Nanobody variants against septation protein SpoVG

The target is septation protein SpoVG from an unclassified Candidatus Omnitrophota organism.

Target sequence: MIEVVRLFKCEGEGNIKAYADVQVAGEVIIKGLRVIAGESGLFVGMPANKSKKDGKYYDIVIFQGDSKKILEDAVLTAYKAE

Starting nanobody, numbered sequentially along the chain: QVQLQESGGGLVQAGSSLRLACAATGSIGTINYMGWYRQAPGKQRGMVAIIGAYGSTYYADSVKGRFTISRDNAKNTVYLQMNSLKPEDTATYYCHATTLTVRGGRVKYYNYWGQGTQVTVSS

Folding the sequences together gives this model.
Amino acid sequence: MIEVVRLFKCEGEGNIKAYADVQVAGEVIIKGLRVIAGESGLFVGMPANKSKKDGKYYDIVIFQGDSKKILEDAVLTAYKAE
Amino acid sequence: QVQLQESGGGLVQAGSSLRLACAATGSIGTINYMGWYRQAPGKQRGMVAIIGAYGSTYYADSVKGRFTISRDNAKNTVYLQMNSLKPEDTATYYCHATTLTVRGGRVKYYNYWGQGTQVTVSS
Repeated sequence: MIEVVRLFKCEGEGNIKAYADVQVAGEVIIKGLRVIAGESGLFVGMPANKSKKDGKYYDIVIFQGDSKKILEDAVLTAYKAE
Repeated sequence: QVQLQESGGGLVQAGSSLRLACAATGSIGTINYMGWYRQAPGKQRGMVAIIGAYGSTYYADSVKGRFTISRDNAKNTVYLQMNSLKPEDTATYYCHATTLTVRGGRVKYYNYWGQGTQVTVSS
């Protein structure tokens, strides 16, 4: 089960609207998810590292299958509740 | 407090369909997940299907392709369309909902359960 444990809304004009931390299976906390305003609405960005080789961001956490949709649903629900 | 009221259970023959509904009422706040769990005599309560506020769904393997969960957020109601029912689907079906609050950046979850509705599938 995926639960949001913290959500902090960002003030300002940037596309990142909030940061969130989630707990997975009651055991693992993944920090630094982002609620991002995109062209088609809000979506959730995964924690990522910037590569020194090419300057691109690569996710360091991957949720597979239906778990990704469940994660996004949980984070966006918490974002709208505040 | 959230109250959950199930409806739509009953006795049907194998191969038939049923549609369960669960309405949430009370001091609802923000409902996150709604769904259905079931428990047969002598077994543990198990997840059947859940649906999030934005329409994400998750199903137990034993019901995939036969059951469909849907949600009407305006009515705070979740539905379970159960097709191709088998005797093995016989159980008490419980509605479940989670709500959440966000305060000072901290998120807190609350769980609510219905009283259950009996589904009996005869061969």

All structures and binding outcomes here are predictions, with no experimental measurements behind them.

The binder with Val107→Ser is predicted to be a far weaker hit than its parent, the starting design. In CDR3, Val107 lies against target strand residues Val4, Val5 and Arg6 and pairs its backbone with Val5. With serine, the binder cannot be placed reliably. Serine offers less nonpolar surface and favors strands less, which may undermine the pairing.

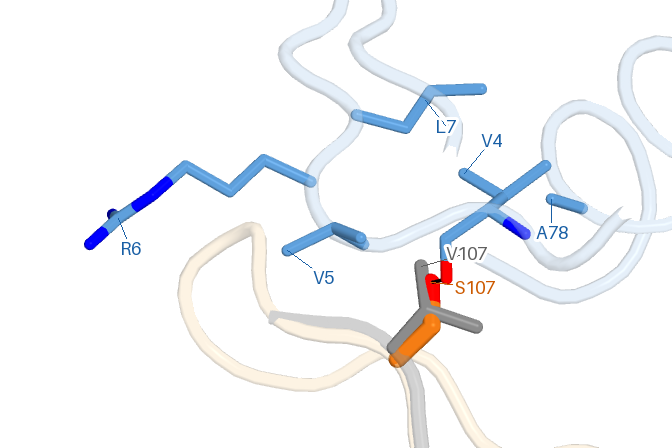
Val107→Ser near target Val4, Val5 and Arg6, with the old side chain gray, the new one orange and target residues blue. Dashes in these pictures mark polar contacts in a single prediction; the discussion ignores those that don't recur across predictions.

Gly105→Asn on the binder leaves predicted binding about flat, and the parent stays. This CDR3 position keeps its backbone hydrogen bond with target Leu7 and gains contact with target Phe8, while binder Val102 loses target Ala78. The gain and loss may cancel.

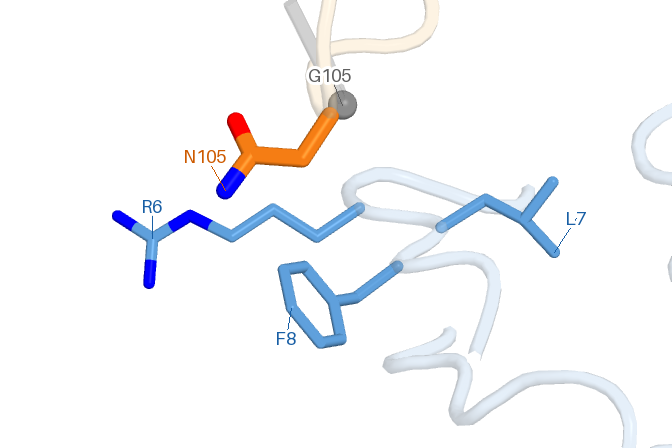
Gly105→Asn near target Arg6, Leu7 and Phe8.

On this prediction, Thr30→Ile + Ile50→Leu + Tyr54→His + Gly105→Asn would make binding weaker. Binder positions 30 and 50 contact the target as before, and Asn105 again reaches target Phe8. In CDR2, His54 keeps the tyrosine's contacts and adds hydrogen bonds to target Asp73, Thr77 and Lys80. However, binder Val102 loses target Ala78 and Glu82, and binder Val107 loses target Arg6. The looser CDR3 may outweigh the new bonds, though no single edit can be blamed.

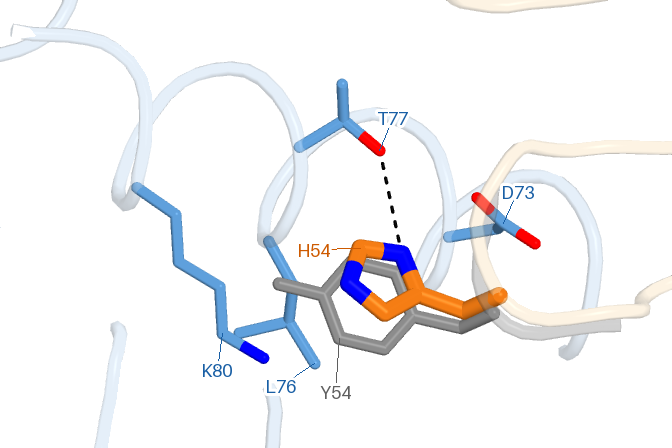
Tyr54→His near target Asp73, Leu76, Thr77 and Lys80.

For the Gly104→Trp variant, we'd expect binding on par with the parent's. This CDR3 glycine only grazes target Phe8, and tryptophan finds no lasting partner, so the large ring seems to add nothing. The edit is not kept.

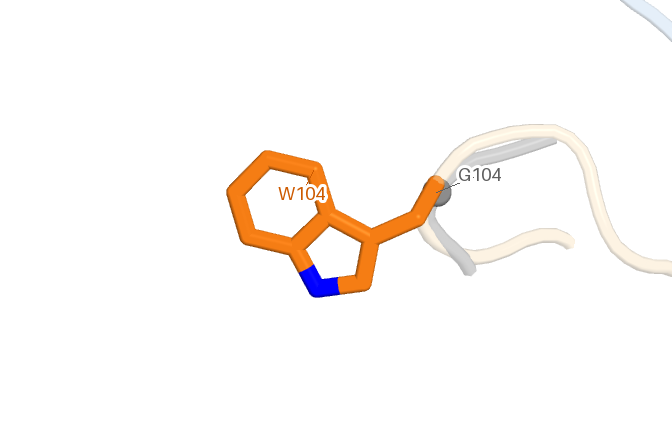
Gly104→Trp, with no target residue close enough to be drawn.

The binder with Tyr58→Arg + Tyr109→Leu is predicted to be a stronger hit and becomes the parent. In CDR2, Tyr58 hardly reaches target Asp66, whereas arginine forms a salt bridge with it, hydrogen-bonds to target Ser67 and rests on target Ile70. In CDR3, Leu109 keeps contact with target Glu3 but gives up the tyrosine's packing and hydrogen bond to target Val4. Binder Tyr33 also shifts its hydrogen bond from the backbone of target Ile70 to that of Ile2. The new charge pair is a plausible source of the gain, but the edits arrive together.

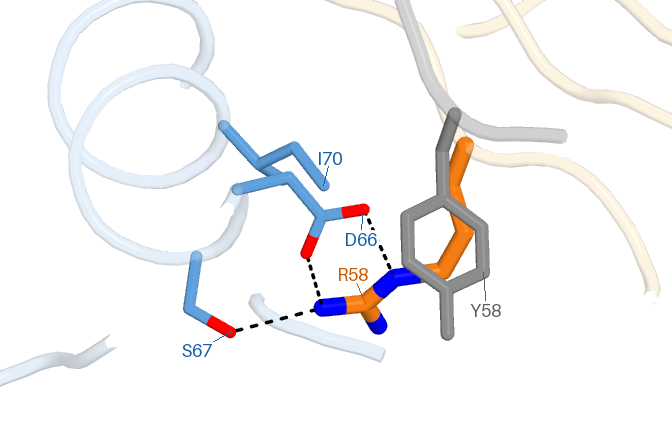
Tyr58→Arg near target Asp66, Ser67 and Ile70.

Arg58→Ser on the binder takes predicted binding down from the parent's. Serine still touches target Ile70 but loses the salt bridge to Asp66 and the hydrogen bond to Ser67. This suggests that arginine's reach and positive charge matter at this end of the target helix, and Arg58 stays.

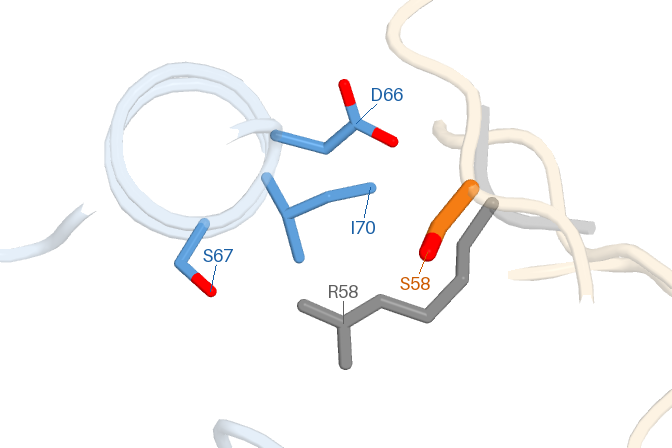
Arg58→Ser near target Asp66, Ser67 and Ile70.

As modelled, Thr30→Tyr would make binding weaker. The CDR1 tyrosine keeps threonine's contact with target Ala81, leans on target Lys80 and hydrogen-bonds to its backbone. Elsewhere, binder Tyr33 and Ile50 lose target Met1, and Tyr33's hydrogen bond returns to target Ile70. The ring may shift how the binder sits, but with contacts both gained and lost, the cause is unclear.

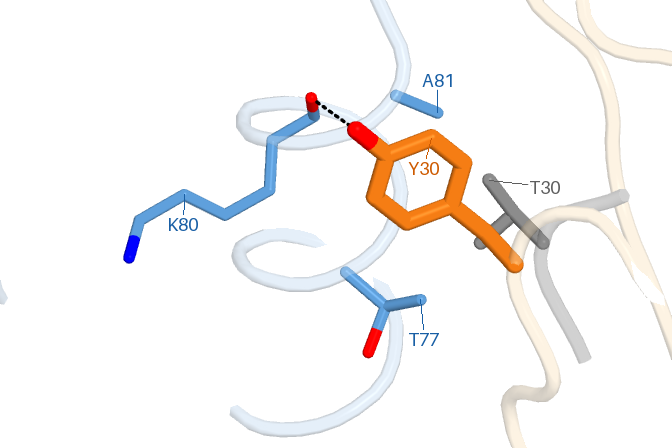
Thr30→Tyr near target Thr77, Lys80 and Ala81.

For the Tyr54→Val variant, we'd expect weaker binding than the parent's. Valine keeps the backbone hydrogen bond and packing with target Asp73 but no longer covers Leu76 and Thr77. It appears too short to span this patch of helix, and a new contact between binder Ala53 and target Thr77 does not make up the difference.

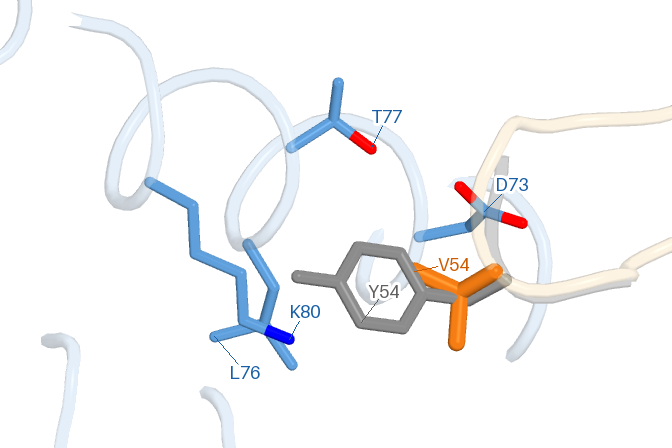
Tyr54→Val near target Asp73, Leu76 and Thr77.

The binder with Ala53→Tyr is predicted to be a stronger hit than the parent, and the edit is carried forward. This CDR2 position keeps its backbone hydrogen bond to target Asp73, and the ring now lies against target Thr77 and Lys80. It probably covers nonpolar parts of those side chains that alanine leaves exposed, and it does so without costing a contact elsewhere.

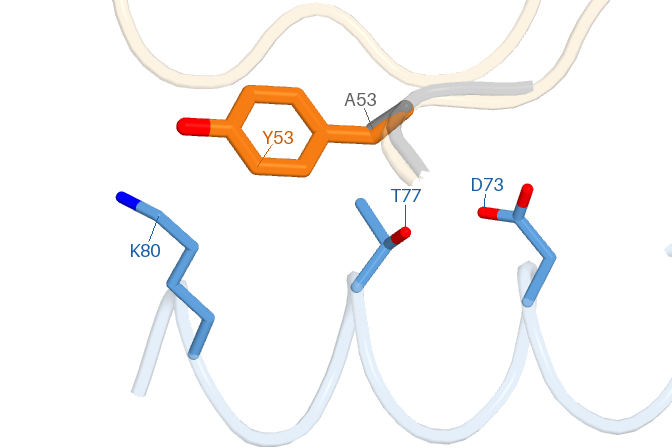
Ala53→Tyr near target Asp73, Thr77 and Lys80.

Arg58→Tyr + Val107→Arg on the binder sends predicted binding far below the parent's. No dependable bound arrangement emerges, so only the old contacts offer clues. The first edit removes the charge that pairs with target Asp66, and the second puts a long cation where valine fits against the target strand, near Arg6. Either or both could be responsible.

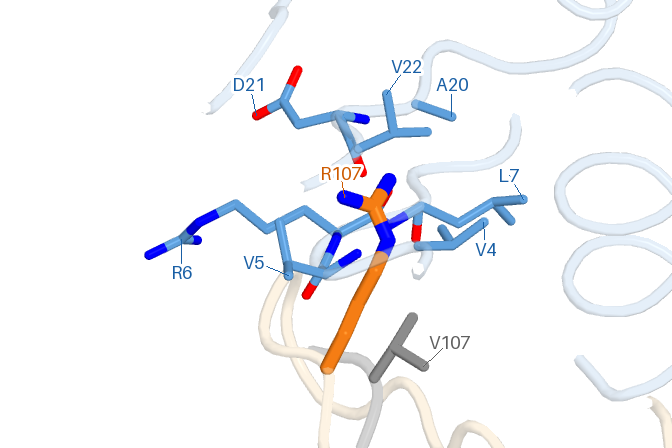
Val107→Arg laid onto the parent's pose, near target Val4, Val5, Arg6, Leu7 and Asp21.

On this prediction, Ile31→Thr + Tyr54→Phe + Leu100→Asn + Leu109→Pro would make binding much weaker. Binder position 31 stays at the fringe, and Phe54 reproduces the tyrosine's contacts. In CDR3, polar Asn100 only brushes target Ala78 where leucine sits against it, and Pro109 loses target Glu3. Binder Thr30 also leaves target Ala81. Lost nonpolar packing and proline's constraint on the backbone are likely causes, but this variant cannot separate them.

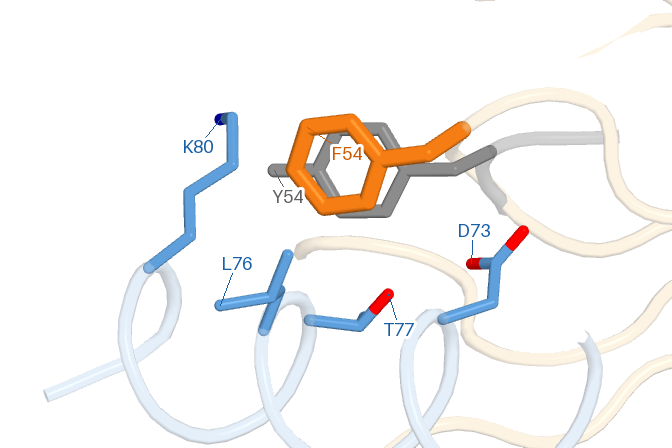
Tyr54→Phe near target Asp73, Leu76 and Thr77.

For the Leu100→Phe variant, we'd expect binding to be weaker than the parent's. The ring extends leucine's contact with target Ala78 to Thr77 and Ala81, but binder Asn32 loses its own contact with Thr77. The extra bulk may crowd the neighboring CDR1, so touching more of the target need not mean fitting it better.

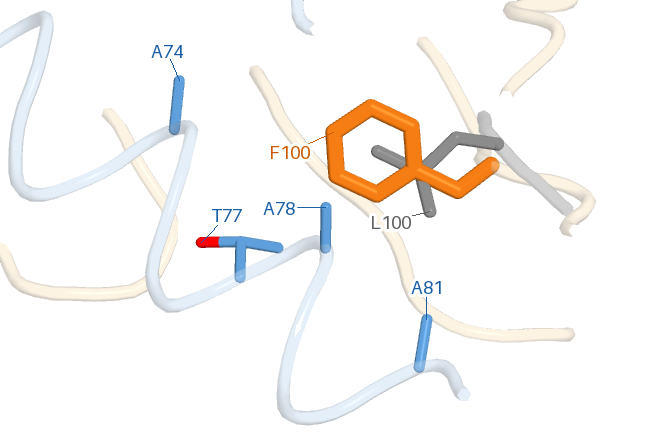
Leu100→Phe near target Ala74, Thr77, Ala78 and Ala81.

The binder with Tyr54→Trp + Arg58→Gly + Leu100→Phe + Val107→Ile is predicted to be a far weaker hit than the parent. Its position on the target is uncertain. Glycine cannot keep the salt bridge to target Asp66, and Phe100 is already unfavorable alone, so the result says little about Trp54 on the helix or Ile107 on the strand.

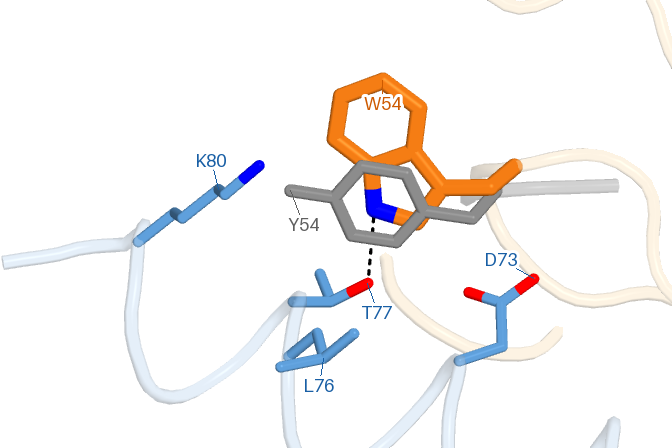
Tyr54→Trp near target Asp73, Leu76, Thr77 and Lys80.

Gly52→Asn + Ser56→Lys + Gly105→Leu + Val107→Arg on the binder brings predicted binding sharply down. No trustworthy complex results. In the parent, Ser56 nestles among target Lys69, Ile70 and Asp73 and hydrogen-bonds to the aspartate, with Gly52 nearby, while Gly105 and Val107 pair with the target strand. Larger side chains may crowd both sites, and the new positive charges may be repelled by target Lys69 and Arg6.

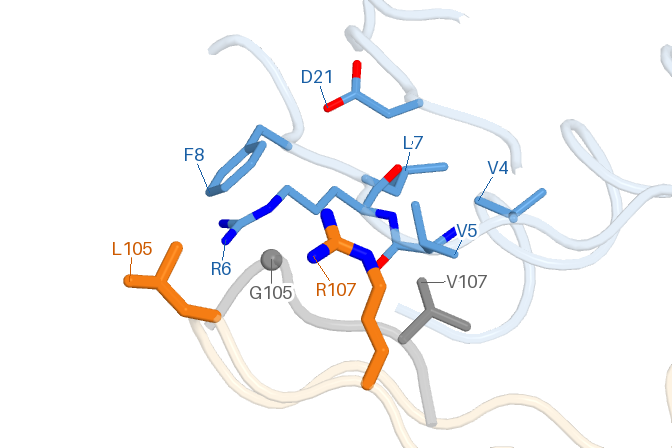
Val107→Arg and Gly105→Leu laid onto the parent's pose, near target Val4 through Phe8 and Asp21.

As computed, Asn32→Ser + Tyr33→Lys + Tyr53→His + Ser56→Gly would make binding far weaker. The variant has no reliable placement. The edits alter binder side chains that meet target Ile70, Thr77 and Lys80, and remove the serine hydroxyl that bonds to target Asp73. The hold on the helix probably erodes in several places at once.

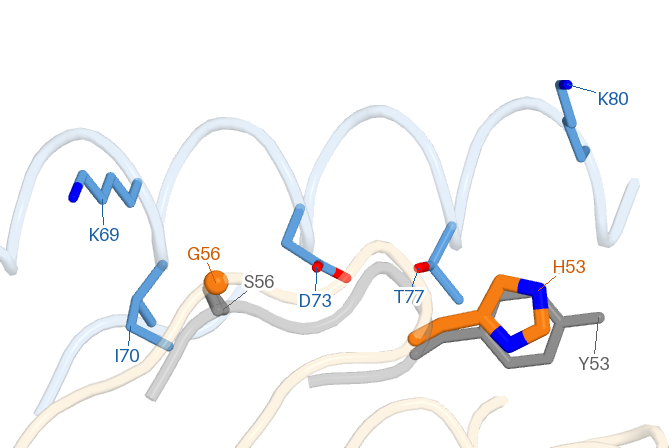
Ser56→Gly and Tyr53→His near target Lys69, Ile70, Asp73, Thr77 and Lys80.

For the Gly29→Ala + Asn32→Gln + Tyr33→Phe + Leu100→Val variant, we'd expect stronger binding than the parent's, and all four edits are kept. In CDR1, the longer Gln32 retains target Thr77 and reaches Ala74, touching it and hydrogen-bonding to its backbone. Phe33 gives up the hydroxyl's bond to target Ile2 but keeps Ile70 and adds Ala74. In CDR3, Val100 meets target Thr77 as well as Ala78, while binder position 29 has no stable contact before or after. A closer fit around target Ala74 may explain the gain, which belongs to the set as a whole.

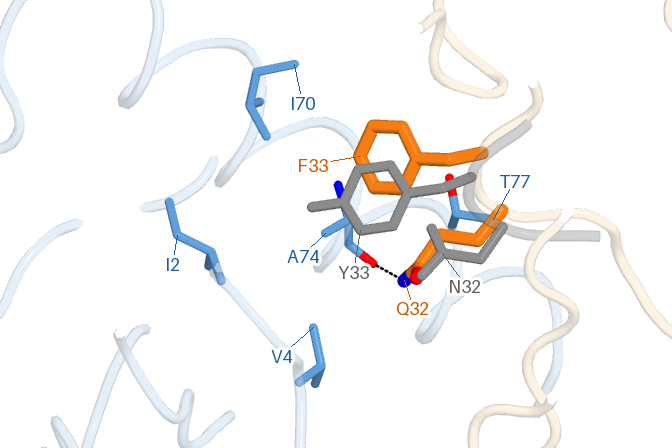
Tyr33→Phe and Asn32→Gln near target Ile2, Ile70, Ala74 and Thr77.

The binder with Val102→His + Val107→Trp is predicted to be a much weaker hit than the parent. His102 keeps target Glu82 but loses Ala78. Trp107 spreads onto target Leu7 and Ala78, yet its backbone pairing with target Val5 disappears, as does that between binder Gly105 and target Leu7. Binder Val100 also loses target Thr77. The larger side chains seem to lever the CDR3 backbone away from the strand.

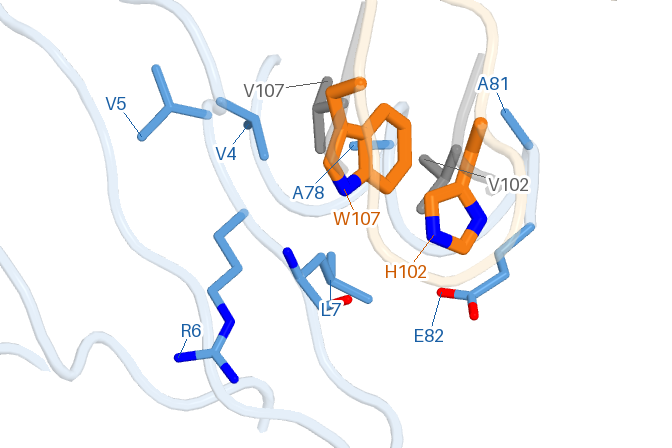
Val107→Trp and Val102→His near target Val4 through Leu7, Ala78 and Glu82.

Tyr54→Ser on the binder drops predicted binding far below the parent's. The backbone hydrogen bond to target Asp73 survives, but the packing against Asp73, Leu76 and Thr77 is gone. Binder Tyr53 also loses target Lys80, and binder Val100 loses target Thr77. Together with the valine result, this suggests that the ring's coverage of the helix matters in its own right.

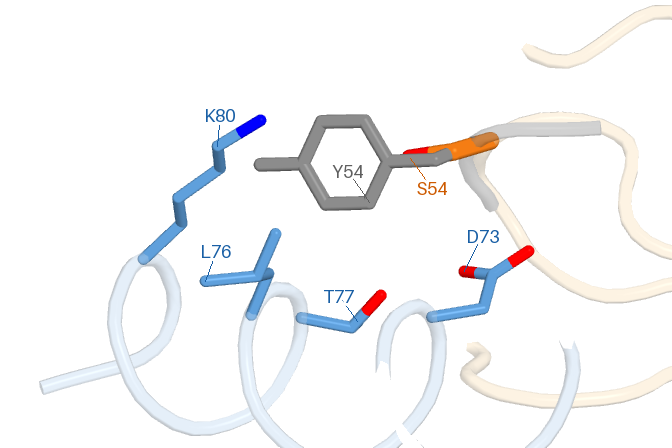
Tyr54→Ser near target Asp73, Leu76, Thr77 and Lys80.

The best design overall carries Gly29→Ala + Asn32→Gln + Tyr33→Phe + Ala53→Tyr + Tyr58→Arg + Leu100→Val + Tyr109→Leu. It is predicted to bind far better than the starting nanobody, and its interface is modelled with confidence.

Final sequence: QVQLQESGGGLVQAGSSLRLACAATGSIATIQFMGWYRQAPGKQRGMVAIIGYYGSTRYADSVKGRFTISRDNAKNTVYLQMNSLKPEDTATYYCHATTVTVRGGRVKLYNYWGQGTQVTVSS

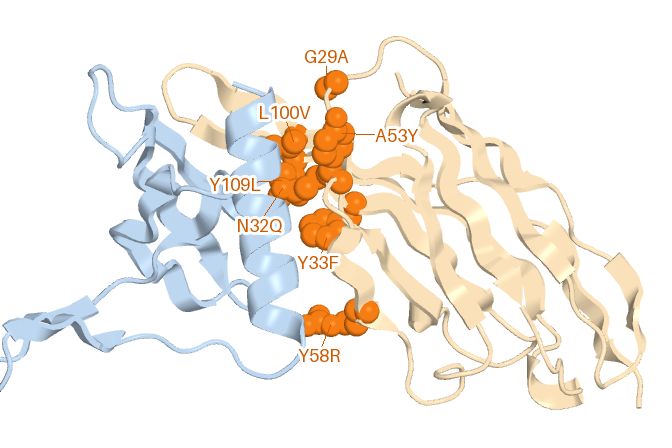
The final complex, with the target pale blue, the binder pale orange and side chains that differ from the start as orange spheres.

The predictions favor a binder that holds both the target's helical face from Asp66 to Ala81 and its strand from Glu3 to Leu7. On the helix, the backbone of binder residues 53 to 56 and the Ser56 hydroxyl converge on target Asp73. Single edits support tyrosine rings at binder positions 53 and 54, covering target Leu76, Thr77 and Lys80, and a long, positive Arg58 opposite target Asp66. Binder Gln32, Phe33 and a compact, nonpolar Val100 fit the surface around target Ala74 and Thr77, though they are favored only as part of a combined change.

On the strand, the predictions favor keeping the backbone pairing of binder positions 105 and 107 with target Leu7 and Val5, with valine at 107 and nearby Val102 against target Ala78. They argue against small side chains at binder position 54, loss of the charge at 58, aromatic bulk at 30 or 100, and serine at 107. Arginine and tryptophan at 107 are also suspect, although they appear only alongside other edits. Added contacts look most useful when they leave the backbone pairing and the neighboring packing intact.